# Mutating a nanobody against a DUF4158 domain-containing protein

The target sequence, from a DUF4158 domain-containing protein: MRRTPTISPLKPDQRSFLRRLNQVDGEYLMATGLRDKLAACALVQIGYARRHPVFPHHFVIAAAGEYYLDRIMRAD

The starting nanobody (VHH): QVQLQESGGGLVQAGGSLRLSCAASGSTSSKISRGWYRQAPGKQREFVAISIGGLIKIAGSVKGRFTISRDNAKNTVYLQMNSLEPEDTAVYYCNVIRGLTQYWGQGTQVTVSA

Here is the predicted structure of the unmutated complex.
């Protein structure tokens, strides 16, 4: 018997920024403004994004973040 | 699979100038991070300069003397080194960051004689 893993919902700002990271096809995106910076930091904490090693406001999507978006698009 | 080739190193007298080049094979996106690190004998590899999408960061120890630029059409990043000092003697490594992966060149020796 298989249980489907539950995925905790992201806040709207976090999901919006994650979608933008996904749209740049694995390249870095700069977080501009406080709203995006807070969203990006939260995404890094849960492993959905990774911070550039030198530029603190540039982020790239991680595999777990891609998986989350795939899951919510199917449910939507 | 990015392959990097550095060039432009060599021996130069203190006060002189060198320009290092690093040509990359593969994707030419302006959103790829390109930069330079260096390692002197017996020391840890240290950051020198890096560029992504028009942003530049240069290490404080070389600020005002070194500049970084890129030619996206040639897939090449440059490090212009002016007012060289013996303390700049090191192997200089090209660095590319593409997504989650870093790529490194084999390095080019820069030796600055007093």
């Amino acid at each position: 018997m298989r249980r489907t893993p539950t995925i905790s919902p992201l806040k709207p700002d976090q999901r919006s920024f994650l979608r933008r990271l996904n749209q740049v096809d694995g390249e870095y995106l700069m977080a501009t403004g406080l709203r995006d910076k807070l969203a990006a930091c939260a995404l890094v904490q849960i492993g959905y994004a990774r911070r550039h090693p030198v530029f603190p406001h540039h982020f790239v999507i991680a595999a777990a973040g891609e998986y989350y978006l795939d899951r919510i698009m199917r449910a939507d | 699979q990015v392959q990097l080739q550095e060039s432009g190193g060599g021996l130069v007298q203190a006060g002189g100038s060198l320009r290092l080049s690093c040509a990359a094979s593969g994707s030419t996106s302006s959103k790829i991070s390109r930069g330079w690190y260096r390692q002197a004998p017996g020391k840890q590899r240290e950051f020198v300069a890096i560029s992504i999408g028009g942003l530049i960061k240069i290490a404080g120890s070389v600020k005002g003397r070194f500049t970084i630029s890129r030619d996206n059409a040639k897939n090449t990043v440059y490090l212009q080194m002016n007012s060289l000092e013996p303390e700049d003697t090191a192997v200089y490594y090209c660095n590319v960051i593409r997504g989650l992966t870093q790529y490194w060149g084999q390095g080019t020796q820069v030796t600055v004689s007093a």

Numbering is sequential along each chain, with no antibody scheme. Every structure and outcome here was computed, and none was measured in a lab.

The site centered on the target's H52–H58 loop, flanked by its E27 and Y28 on another loop and its R50 and V60 on strands. The nanobody's CDR2 and framework F47 covered target V54 and F55, CDR1 met target E27 and H52, and CDR3 reached target Y28, R50, P53 and V60.

## K57M

K57 in CDR2 packed against target V54 and F55. For binding to the target, K57M was predicted to be neutral, and it was not kept. Methionine touched the same residues, suggesting that a slender, flexible chain mattered more than the charge.

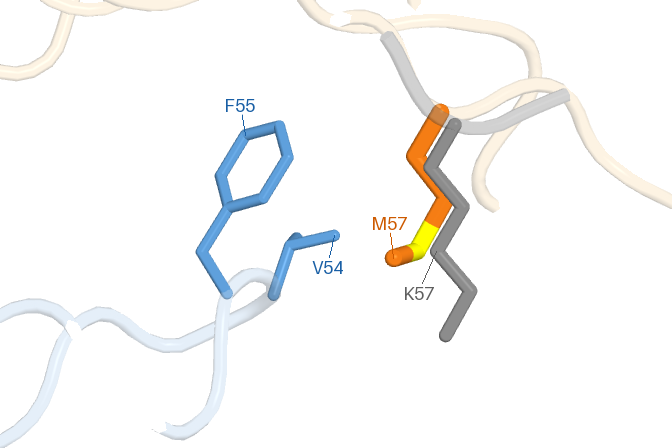
K57M beside target V54 and F55, with the old side chain gray, the new one orange and target residues blue. Throughout, dashed lines are the polar contacts of just the one model drawn; some don't hold up in repeat predictions, and the text doesn't count them.

## S33Q + I52T + L55N

S33 in CDR1 hydrogen-bonded to target H52. In CDR2, I52 lay against target Y28, F55 and H58, and L55 against target F55. Predicted binding with this candidate worsened sharply, and no reliable pose emerged. Polar groups probably suited those aromatic rings poorly, though S33Q may share the blame.

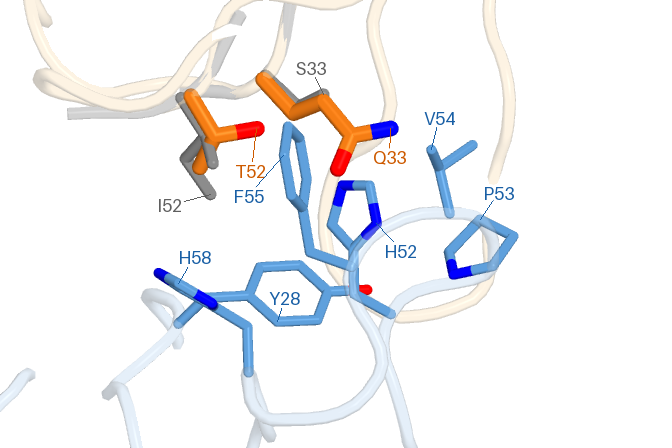
I52T and S33Q, laid onto the earlier pose, near target Y28, H52–F55 and H58.

## I97K

I97 in CDR3 rested on target Y28 and P53. Checked in silico, I97K looked like a downgrade. Its placement was uncertain, plausibly because burying a charge against those rings is costly.

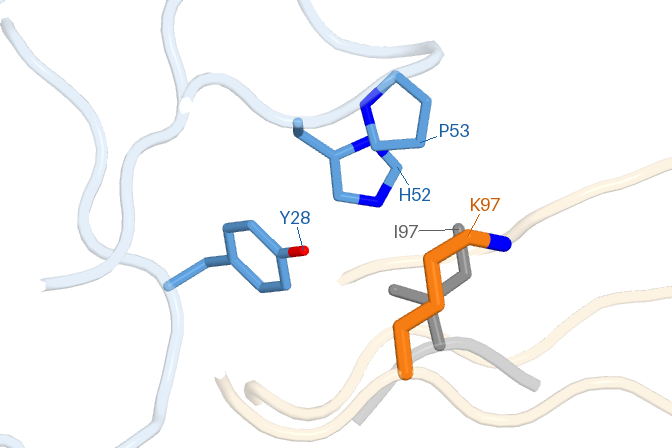
I97K near target Y28, H52 and P53.

## I50T + I52D + I56M

Within CDR2, I50 covered target V54 and F55, I52 met target Y28, F55 and H58, and I56 only grazed target F55. For binding, the combination was predicted to be detrimental. The complex could not be modelled confidently. Threonine and aspartate likely weakened the hydrophobic contact, but no mutation was isolated.

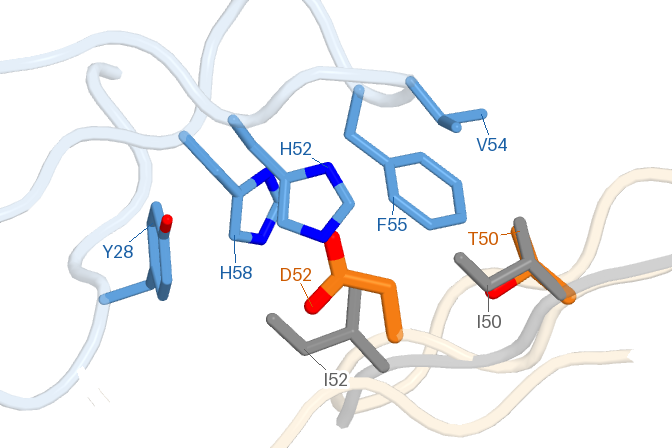
I52D and I50T, laid onto the earlier pose, near target Y28, H52, V54, F55 and H58.

## K57Y

The nanobody's K57 still lay along target V54 and F55. Predicted binding with K57Y worsened, leaving no dependable pose. Since methionine had been tolerated, the broad, rigid ring was a likelier problem than the lost charge.

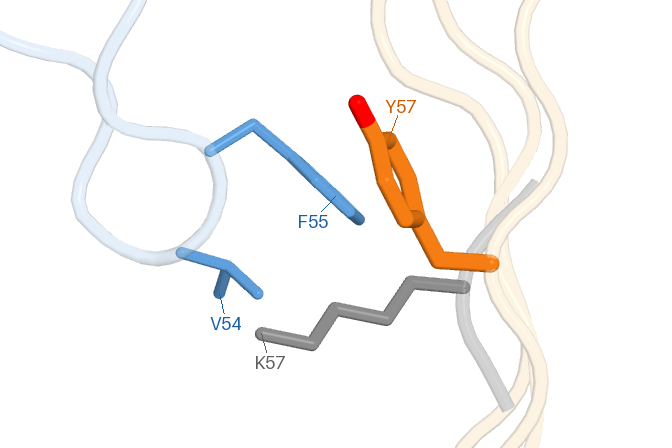
K57Y beside target V54 and F55.

## L55I

L55 in CDR2 leaned on target F55. In silico, L55I looked like a wash, so the starting nanobody remained the best design so far. Isoleucine preserved the contact, which apparently accepted either branching pattern.

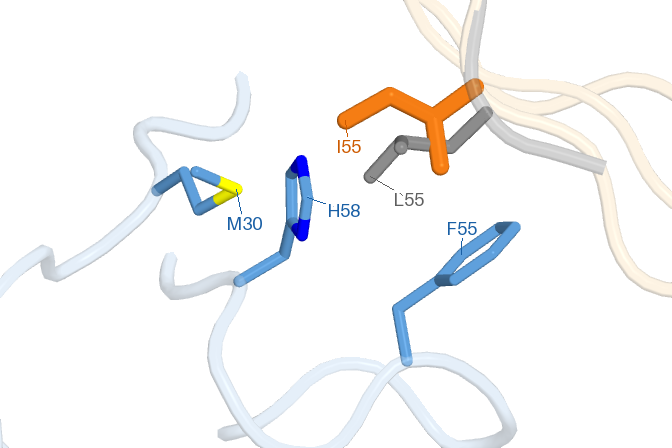
L55I near target M30, F55 and H58.

## I52F

The nanobody's I52 sat among target Y28, F55 and H58. For binding to the target, I52F was predicted to be beneficial, and it gave the best design so far. Phenylalanine retained those partners and reached target H52, probably filling the aromatic cluster more completely. The gain came despite CDR1 losing S29's hydrogen bond to target E27 and S33's packing against target H52.

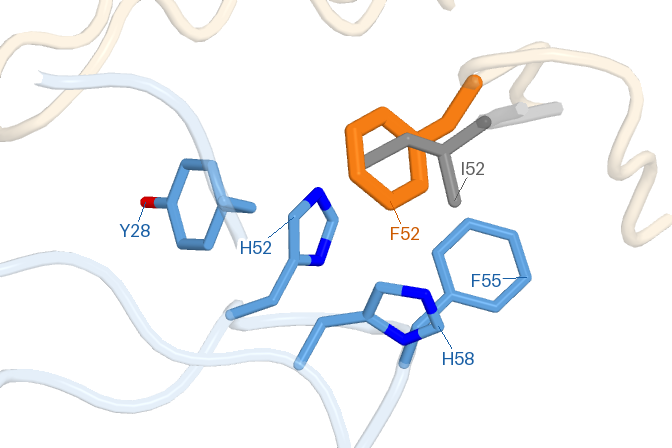
I52F among target Y28, H52, F55 and H58.

## Q102M

Q102 in CDR3 only brushed target P53. Predicted binding with Q102M held, and glutamine stayed. Methionine was just as peripheral, presumably too far out for its hydrophobicity to count.

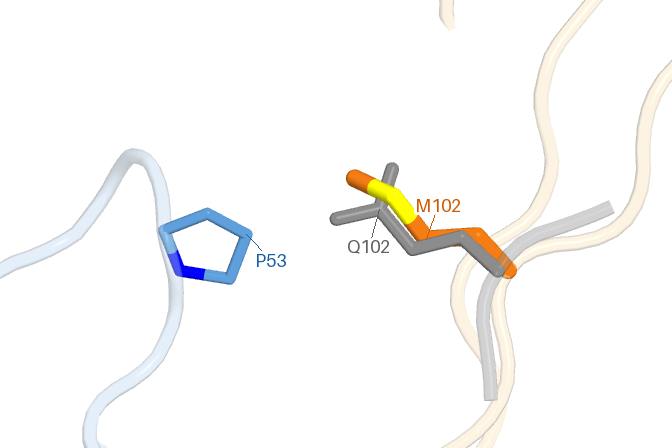
Q102M near target P53.

## K31G + S33R + K57T

In CDR1, K31 now formed a salt bridge with target E27, and S33 hydrogen-bonded to target H52. K57 in CDR2 flanked target V54 and F55. Checked in silico, the candidate looked like a major downgrade, with no convincing pose. Glycine could not make the salt bridge, arginine may have crowded the histidine, and threonine had less reach, so the causes could not be separated.

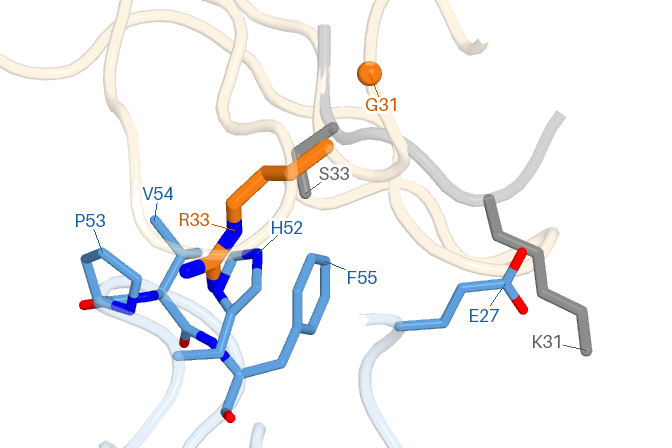
S33R and K31G, laid onto the earlier pose, near target E27 and H52–F55.

## I50M

I50 in CDR2 packed against target V54 and F55. For binding, I50M was predicted to be beneficial, and it joined I52F in the best design so far. Methionine had the same partners, while the nanobody's F52 lost touch with target H52. The contacts did not explain the gain, although an unbranched chain may have fitted more comfortably.

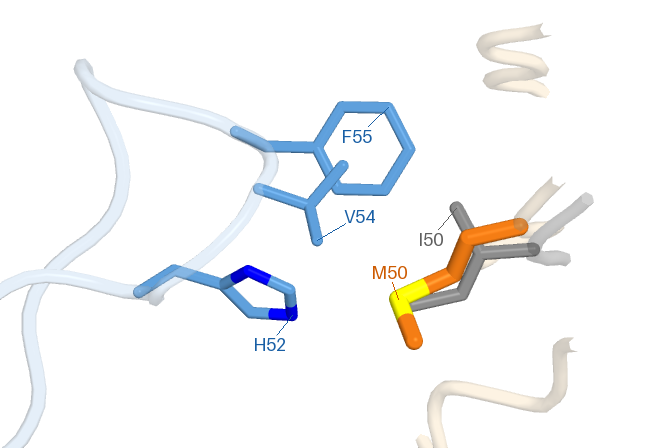
I50M near target H52, V54 and F55.

## R98K

R98 in CDR3 had no persistent contact with the target. Predicted binding with R98K held, and arginine was retained. Lysine made no steady contact either, as might be expected of a conservative swap pointing away from the interface.

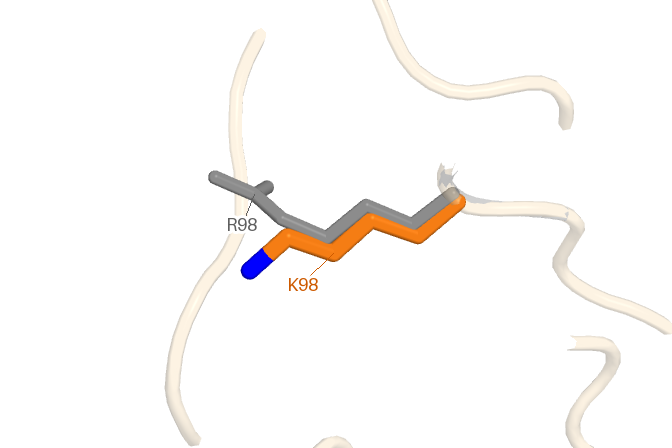
R98K, with no target residue close enough to draw.

## I97Y

The nanobody's I97 was seated against target Y28 and P53. In silico, I97Y looked like a severe downgrade. Tyrosine still touched target P53 but lost target Y28. Taken with I97K, this suggested a snug space suited to a compact, nonpolar side chain.

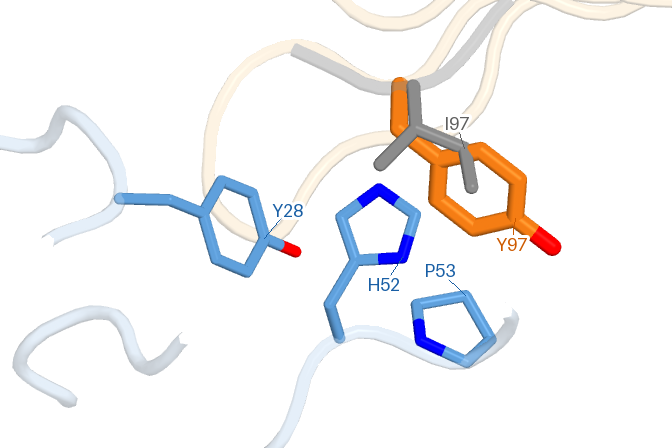
I97Y near target Y28, H52 and P53.

## S33H + F52Y + G99N

The nanobody's S33 hydrogen-bonded to target H52, its F52 met target Y28, F55 and H58, and the backbone of G99 in CDR3 hydrogen-bonded to target Y28. For binding, these mutations together were predicted to be strongly detrimental. No trustworthy pose remained. Crowding by histidine or burial of the tyrosine hydroxyl could have contributed, and asparagine could not be ruled out.

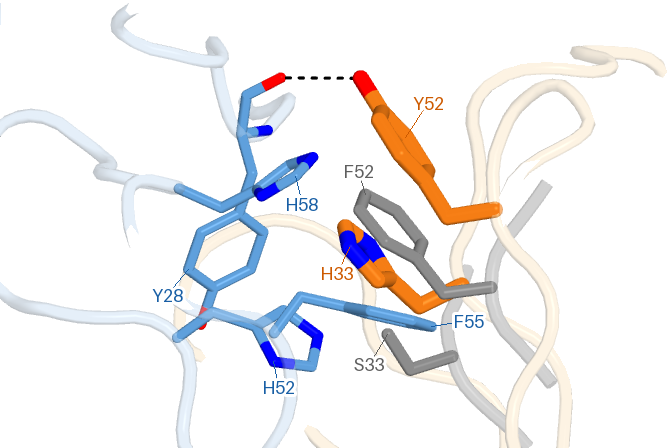
F52Y and S33H near target Y28, H52, F55 and H58.

## I32D + G99R + L100I

I32 in CDR1 had no lasting target contact. In CDR3, G99 made its backbone hydrogen bond to target Y28, and L100 packed against target R50 and V60. Predicted binding with this candidate improved, and all three mutations entered the best design so far.

R99 kept the backbone bond and formed salt bridges with target D25 and E27. It also packed along target D25 and G26 and hydrogen-bonded to the backbone of D25. I100 added target A62 to leucine's partners, while D32 stayed out of contact. Elsewhere, the nanobody's R98 gained a salt bridge to target E27, and its F52 regained target H52. Positive charge beside the acidic loop was an attractive explanation, but no candidate tested G99R alone.

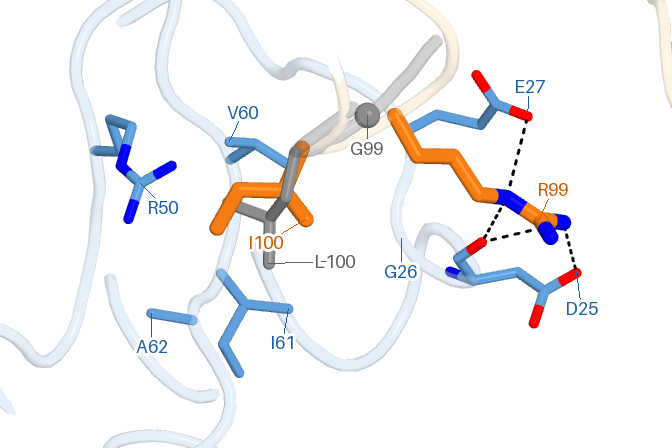
L100I and G99R near target D25–E27, R50 and V60–A62.

## F52G

F52 in CDR2 nestled among target Y28, H52, F55 and H58. Checked in silico, F52G looked like a downgrade and was dropped. Glycine scarcely reached target F55. The nanobody also lost K57's hydrogen bond to the backbone of target V54 and R98's salt bridge to target E27, suggesting that the ring had steadied the wider interface.

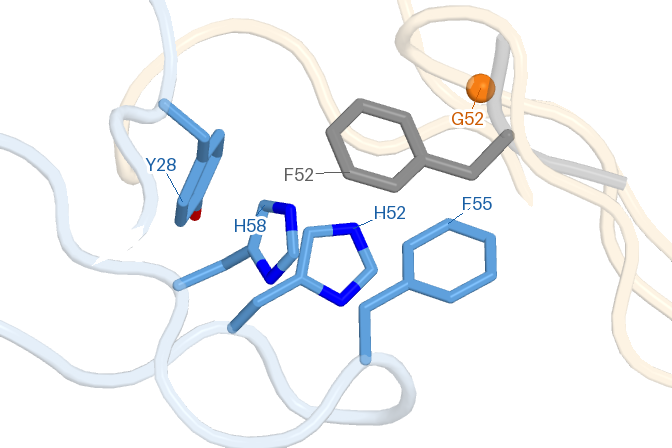
F52G among target Y28, H52, F55 and H58.

## S33T + L55Y + R99N

The nanobody's S33 hydrogen-bonded to target H52, its L55 touched target F55, and its R99 engaged target D25 through Y28. For binding, this candidate was predicted to be strongly detrimental, and its pose was unresolved. Asparagine could not supply arginine's salt bridges, although added bulk at the other positions may also have mattered.

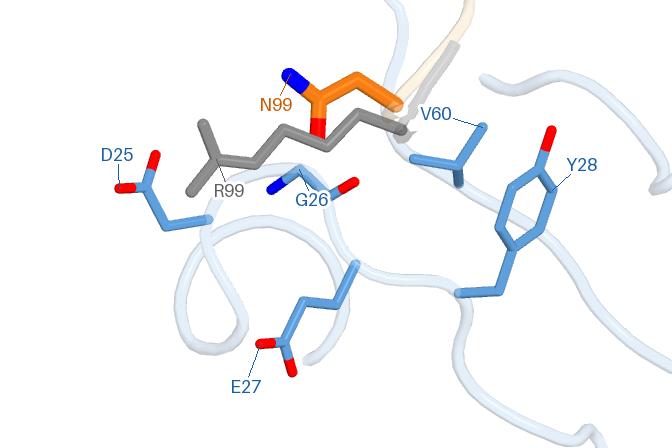
R99N near target D25–Y28 and V60.

## The final design

The best design overall carried I32D + I50M + I52F + G99R + L100I: QVQLQESGGGLVQAGGSLRLSCAASGSTSSKDSRGWYRQAPGKQREFVAMSFGGLIKIAGSVKGRFTISRDNAKNTVYLQMNSLEPEDTAVYYCNVIRRITQYWGQGTQVTVSA

It was predicted to bind far better than the starting nanobody, with a confidently modelled interface.

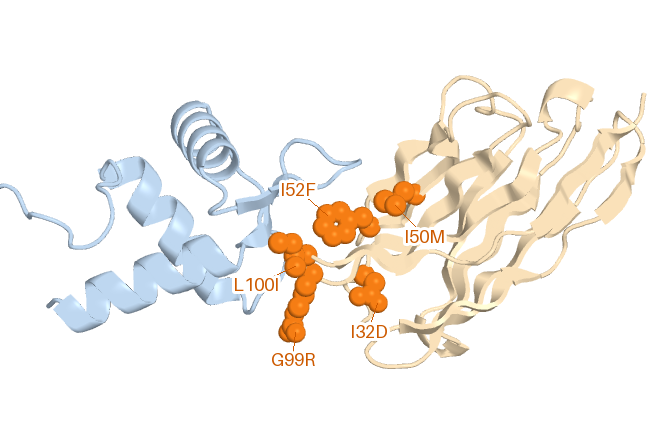
The final complex, with the target pale blue, the nanobody pale orange and side chains that differ from the start as orange spheres.

## What this target wants

The predictions favored a hydrophobic center. Phenylalanine at nanobody position 52 suited target Y28, H52, F55 and H58 better than isoleucine or glycine. Around target V54 and F55, they favored methionine at 50 and accepted leucine or isoleucine at 55 and lysine or methionine at 57, alongside the unchanged F47. Against target Y28 and P53, they preferred isoleucine at 97.

At the edge, the favored design offered the nanobody's K31, R98 and R99 to the target's acidic D25–E27 loop, and I100 to target R50, V60 and A62. The evidence for R99 and I100 came only from combined mutations. Every replacement of the nanobody's S33 also came in a combination, and each fared far worse, so keeping its small hydrogen-bonding side chain looked prudent.

The predictions argued against lysine or tyrosine at nanobody position 97, tyrosine at 57 and glycine at 52, and less certainly against polar replacements at 50, 52 and 55.